The target is a class I SAM-dependent methyltransferase from the TACK group of archaea, possibly a single domain of the protein. The site is a mostly helical surface where the hydrophobic I32, L36, I59 and M63 lie among charged residues, bordered by loops carrying L65 and Y91.

Target sequence: MKVFYKPSKIDVMMKYNLTSRGYDELYGEEQIEKCLEVRREIKTLKDKTVLDIGCGTGIIEGMLLEAKHIIGLDISIEMIKIAKNKYKGDYVISWINADAENLPIKSESIDISLMITVMQNIPNPLNALREIERTLKIGGEAIVTYPKAHYKPEEILEDTSKLEFLKNIGFKTTCTKDIIVKLKNGGIGKRNLYKD

The starting binder is a nanobody, numbered sequentially along its chain: QVQLVESGGGLVQAGDSLTLSCAASGRTHLILFMGWFRQHPGKEREFVASIYSFGGKTYYADSVKGRFTISRDDVKNMVYLQMNSLKPEDTAVYYCAAAHVGVRPRSAEGYYYWGQGTQVTVSS

In silico complex, binder last:
Amino acid sequence: MKVFYKPSKIDVMMKYNLTSRGYDELYGEEQIEKCLEVRREIKTLKDKTVLDIGCGTGIIEGMLLEAKHIIGLDISIEMIKIAKNKYKGDYVISWINADAENLPIKSESIDISLMITVMQNIPNPLNALREIERTLKIGGEAIVTYPKAHYKPEEILEDTSKLEFLKNIGFKTTCTKDIIVKLKNGGIGKRNLYKD
Amino acid sequence: QVQLVESGGGLVQAGDSLTLSCAASGRTHLILFMGWFRQHPGKEREFVASIYSFGGKTYYADSVKGRFTISRDDVKNMVYLQMNSLKPEDTAVYYCAAAHVGVRPRSAEGYYYWGQGTQVTVSS
């Protein structure tokens, strides 16, 4: 169990299942606004397989419904149960209970990876970034967000500079409490970039 | 907060068309789904149609598919329900609803904001 994860969210989820108003009151619009900001960074979902690492109760999955395939992944089975029930019967979403540091995902199989407000809870963040790198297709992109309360841009740049193929292609500081980082699997060390 | 106000209800004859409108105000940028639900006398609200914010995908109850069209105007923050080939069994109070979280598209569960309703009556 993560040190900072609290079971009280599960009790709140039971209340949400009884009233939709209770869910909004307890999770607040802040988390939804973060997910909307991330969603706006995605140009197209057509024919894309999207991996949501640390999906929680499945907030962003509701914003990805055009995708070919959505994979929601979280270390908490309780969160997965809530998310699965929310989307039961109407959507093609795969749910996986797993550790972000050791993804049960085939190499080079994902078009878009998301990790929203999860990094601060991962014991070895670089391991999770390397798993994102491994699982992304060449040309695939990741959007990772870092809570401003826990991270400075220079720390983010330091960590992402250690990745071989997954390159930082931009930062976005927003009205939210997170820094949004876009990464792309370029495969630059193997590719002839130019001279067609 | 989001506020929803329906309009366009009324009395029509079977086979007629009618357009319902829903004006949304407040923090509308958070809305992922807008929908129409209806309630027949003595029954629970039932799903009619919904529209998704990204790409505008639409969902319809089987009983209205092919006859009703949901649409939205993001500039005006309006959602419309075009109802064609109306039948007496379409008589109900029609409600506009909105959600700012993922919902099951054919279910009232998860829709947090609701209008006051507008009566549609279809006579034989």

Every structure and binding effect here is computed, and none is measured in a lab. Each variant is built on and compared with the baseline, the best design so far.

Q: What does G55K do in the binder's CDR2?

A: It is strongly disfavored by the calculation. G55 only grazes the target's E66, and although lysine could pair with that glutamate, the variant cannot be placed reliably. The loop may need glycine's small size or backbone freedom.

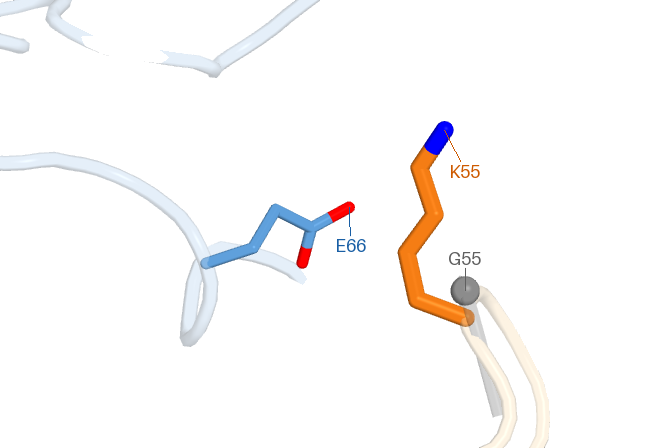
G55K beside target E66, with the old side chain in gray, the new one in orange and target residues in blue. The close-ups each come from a single predicted structure, whose polar contacts are dashed; only those that persist from model to model count as bonds in the text.

Q: How does R104L fare in CDR3?

A: It ranks worse. Arginine hydrogen-bonds to the backbone of target K88, which leucine's side chain cannot do. Losing that bond may explain why the modelled pose becomes uncertain.

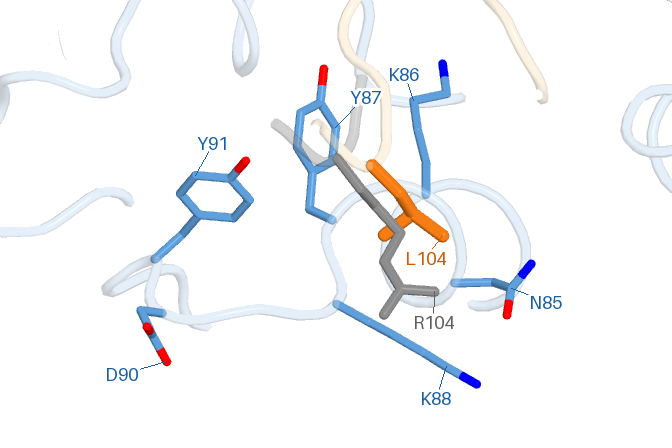
R104L with target N85 through K88, D90 and Y91.

Q: And H100L, in the same loop?

A: This swap is predicted to improve binding and enters the baseline. Histidine rests against target I32, whereas leucine meets E25 and adds a backbone hydrogen bond to it. That bond needs no particular side chain, so leucine may help by changing how the loop settles.

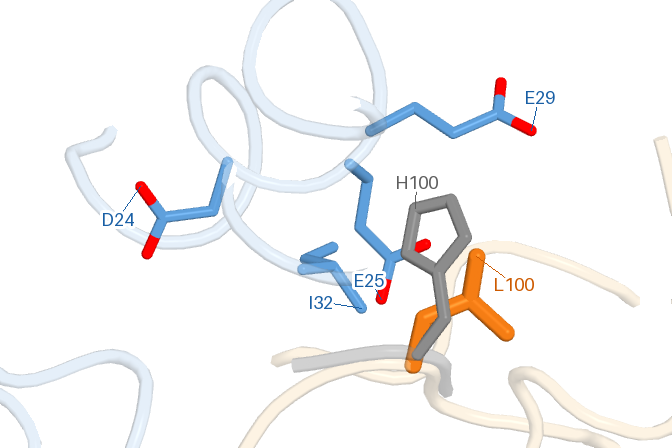
H100L with target D24, E25, E29 and I32.

Q: What happens with P105G in CDR3?

A: The variant is less likely to bind, by the model. Proline's ring lies against target Y91, which glycine hardly reaches. The swap probably costs both nonpolar contact and loop stiffness.

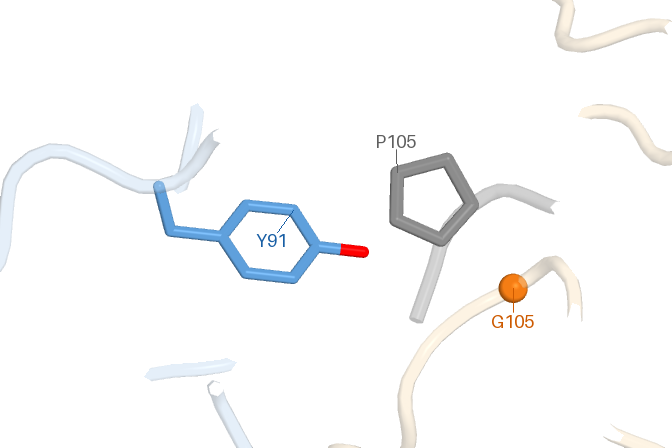
P105G beside target Y91.

Q: What about F54H+Y113E, spanning CDR2 and CDR3?

A: The pair ranks far worse, with no dependable pose. F54 covers target R39 and M63, while Y113 just brushes E25. Histidine offers a smaller, more polar ring, and glutamate brings negative charge near an acidic residue. Either could be responsible.

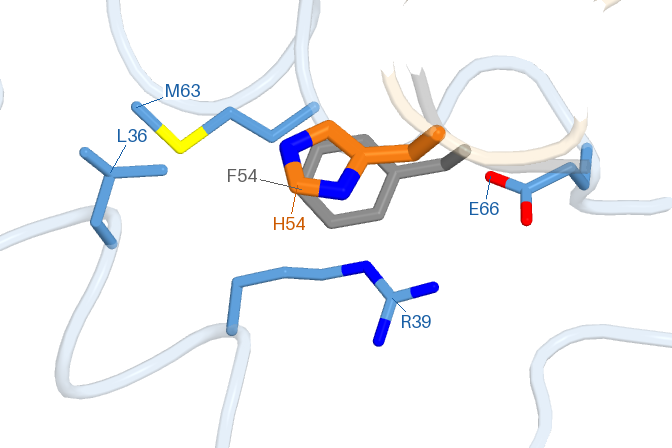
F54H with target L36, R39, M63 and E66.

Q: What does L32F do in CDR1?

A: It is predicted to impair binding severely. Leucine fits against target G62 and M63, but with phenylalanine the model finds no convincing arrangement. A rigid ring may be too bulky so close to the helix.

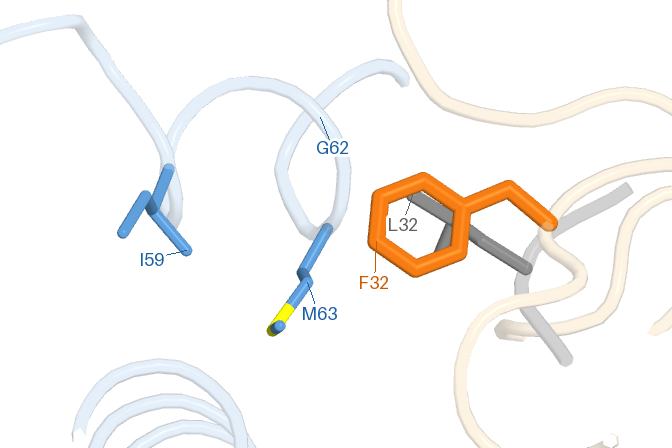
L32F with target I59, G62 and M63.

Q: How does F33W+Y52D fare across CDR1 and CDR2?

A: The calculation strongly disfavors it, and the pose is unreliable. In the baseline, F33 touches target L65, and Y52 both contacts G62, M63 and L65 and hydrogen-bonds to their backbone. Tryptophan may crowd the spot, or aspartate may sit poorly near backbone carbonyls, but this variant cannot separate the two.

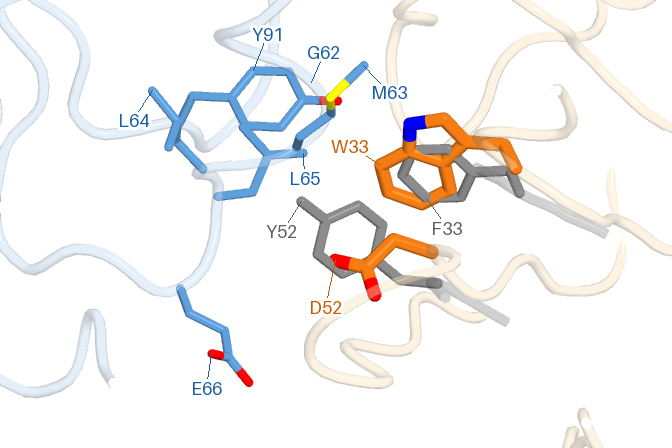
F33W+Y52D with target G62 through E66 and Y91.

Q: What about L32N in CDR1?

A: It ranks about the same, so the baseline stands. Asparagine trades leucine's contact with target G62 and M63 for a hydrogen bond to the G62 backbone. Binder H29, L30 and L100 gain contacts along target I32 and E33, while P105 leaves Y91. The gains and losses seem to cancel.

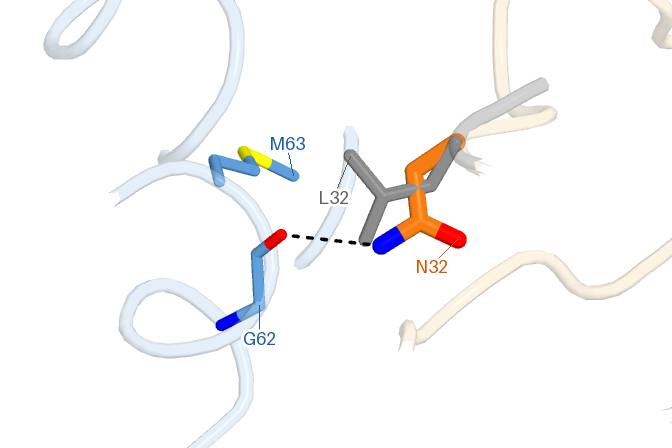
L32N beside target G62 and M63.

Q: What happens with V101W in CDR3?

A: The variant ranks worse. Valine touches target R21, D24 and I32, while tryptophan keeps I32 and reaches Y23 and K86 instead. The contacts alone do not explain the drop, though the large ring may fit awkwardly.

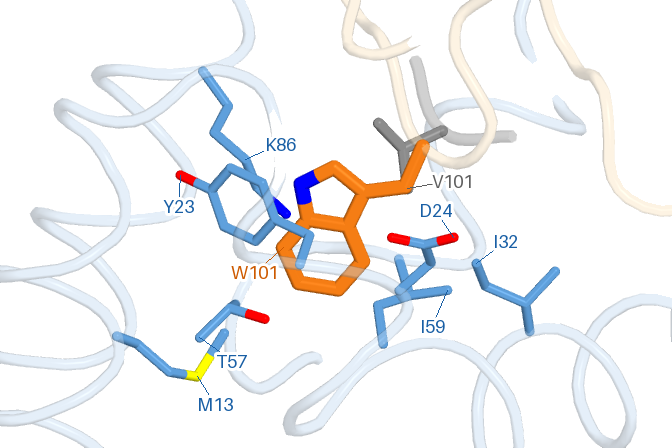
V101W with target residues including Y23, D24, I32 and K86.

Q: And L32N+Y52N, in CDR1 and CDR2?

A: This pair is favored by the calculation, and both swaps join H100L in the baseline. Leucine and tyrosine give up their broader coverage around target M63, and both asparagines hydrogen-bond to the G62 backbone, a natural partner for small amides. Binder R104 trades its bond to K88 for a backbone-to-backbone bond with K86, and P105 gains G89. Since L32N alone is neutral, the benefit probably comes from Y52N or from the two together.

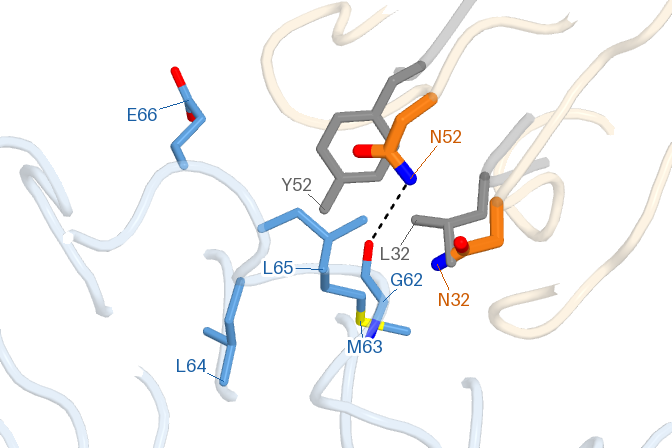
L32N+Y52N with target G62 through E66.

Q: What does K57P do in CDR2?

A: Binding is predicted to improve, and the swap is carried forward. Lysine touches target L65 and hydrogen-bonds to its backbone. Proline keeps only the nonpolar contact, while nearby binder Y59 now meets target Y91. A stiffer loop and that aromatic contact may outweigh the lost bond.

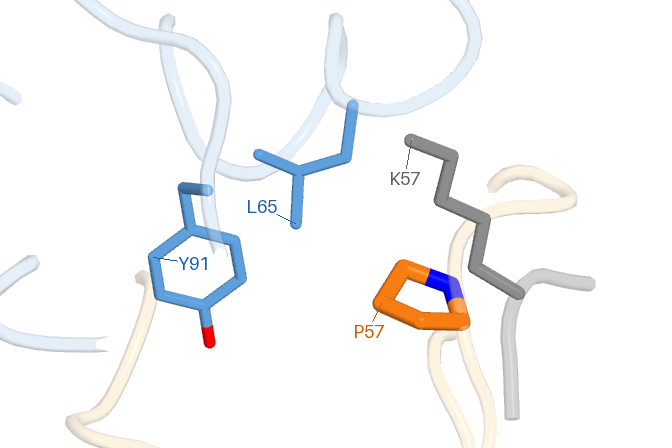
K57P with target L65 and Y91.

Q: How does V101P fare in CDR3?

A: It ranks far worse. Valine now sits among target I32, I59 and K86, and proline loses K86 as the binder shifts. Binder F33, Y59 and P105 find new contacts at D90 and Y91, but Y59 leaves Y91 and P105 leaves G89. Proline's constrained backbone may distort the loop.

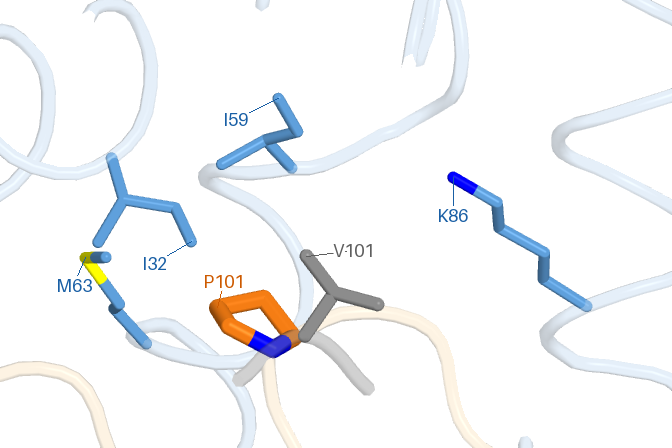
V101P with target I32, I59, M63 and K86.

Q: What about V101P+P105F, both in CDR3?

A: This variant is much less likely to bind, by the model. P101 trades target K86 for M63, and F105 meets Y87 in place of G89 and Y91. The pose moves, and although binder G102 gains a backbone bond to K86, V103 and R104 lose theirs to Y91 and K86. V101P already does poorly alone, so P105F's share is unclear.

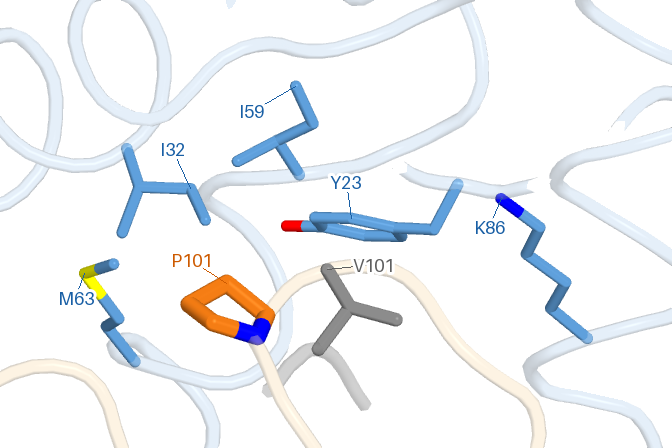
V101P with target Y23, I32, I59, M63 and K86.

Q: And L30I+V101P, in CDR1 and CDR3?

A: The calculation strongly disfavors the combination. Leucine spans target E29, I32 and E33, while isoleucine retains only I32. P101 again trades K86 for M63, and the binder shifts, gaining contacts at D90 and Y91 but losing G89. The proline could account for the drop, leaving L30I's own effect unknown.

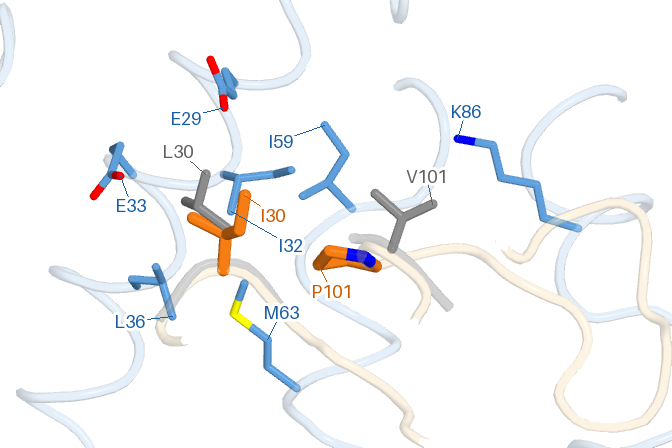
L30I+V101P with target residues including E29, I32, E33, I59, M63 and K86.

Q: What happens with F54V in CDR2?

A: It is predicted to impair binding sharply. Phenylalanine bridges target L36, R39 and M63, but valine reaches only M63. The pose shifts, with binder Y112 meeting R21 and P105 leaving G89. Hydrophobicity alone seems insufficient without the ring's reach.

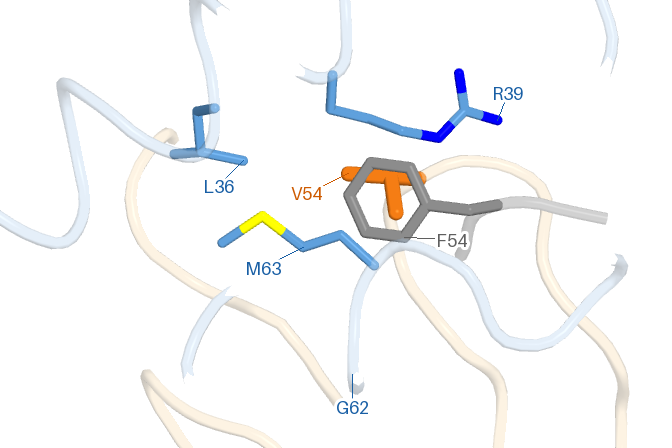
F54V with target L36, R39, G62 and M63.

The best design overall carries L32N+Y52N+K57P+H100L. It ranks far better than the start and has a confidently predicted interface.

Final sequence: QVQLVESGGGLVQAGDSLTLSCAASGRTHLINFMGWFRQHPGKEREFVASINSFGGPTYYADSVKGRFTISRDDVKNMVYLQMNSLKPEDTAVYYCAAALVGVRPRSAEGYYYWGQGTQVTVSS

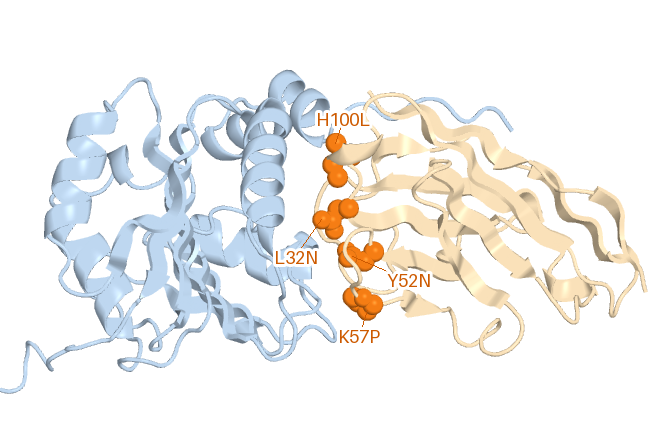
The final complex, with the target in pale blue, the binder in pale orange and the changed side chains as orange spheres.

The predictions favor a nonpolar core with well-placed polar partners. Binder L30, L100 and V101 gather around target I32, the ring of F54 spans L36, R39 and M63, and F33 and P57 cover L65. Small amides at binder positions 32 and 52 together suit the G62 backbone.

Along the target's K86 to Y91 stretch, the model favors keeping P105 and Y59 against Y91, the backbone bonds of V103 and R104, and arginine's polar side chain at 104. At the edges, binder R27 forms salt bridges with E29 and E33, and R106 with D90, though neither is varied here.

The calculations argue against phenylalanine at binder position 32, valine at 54, lysine at 55, tryptophan or proline at 101, leucine at 104 and glycine at 105. Proline's predicted value depends on where it sits: favored at 57 and 105, and strongly disfavored at 101.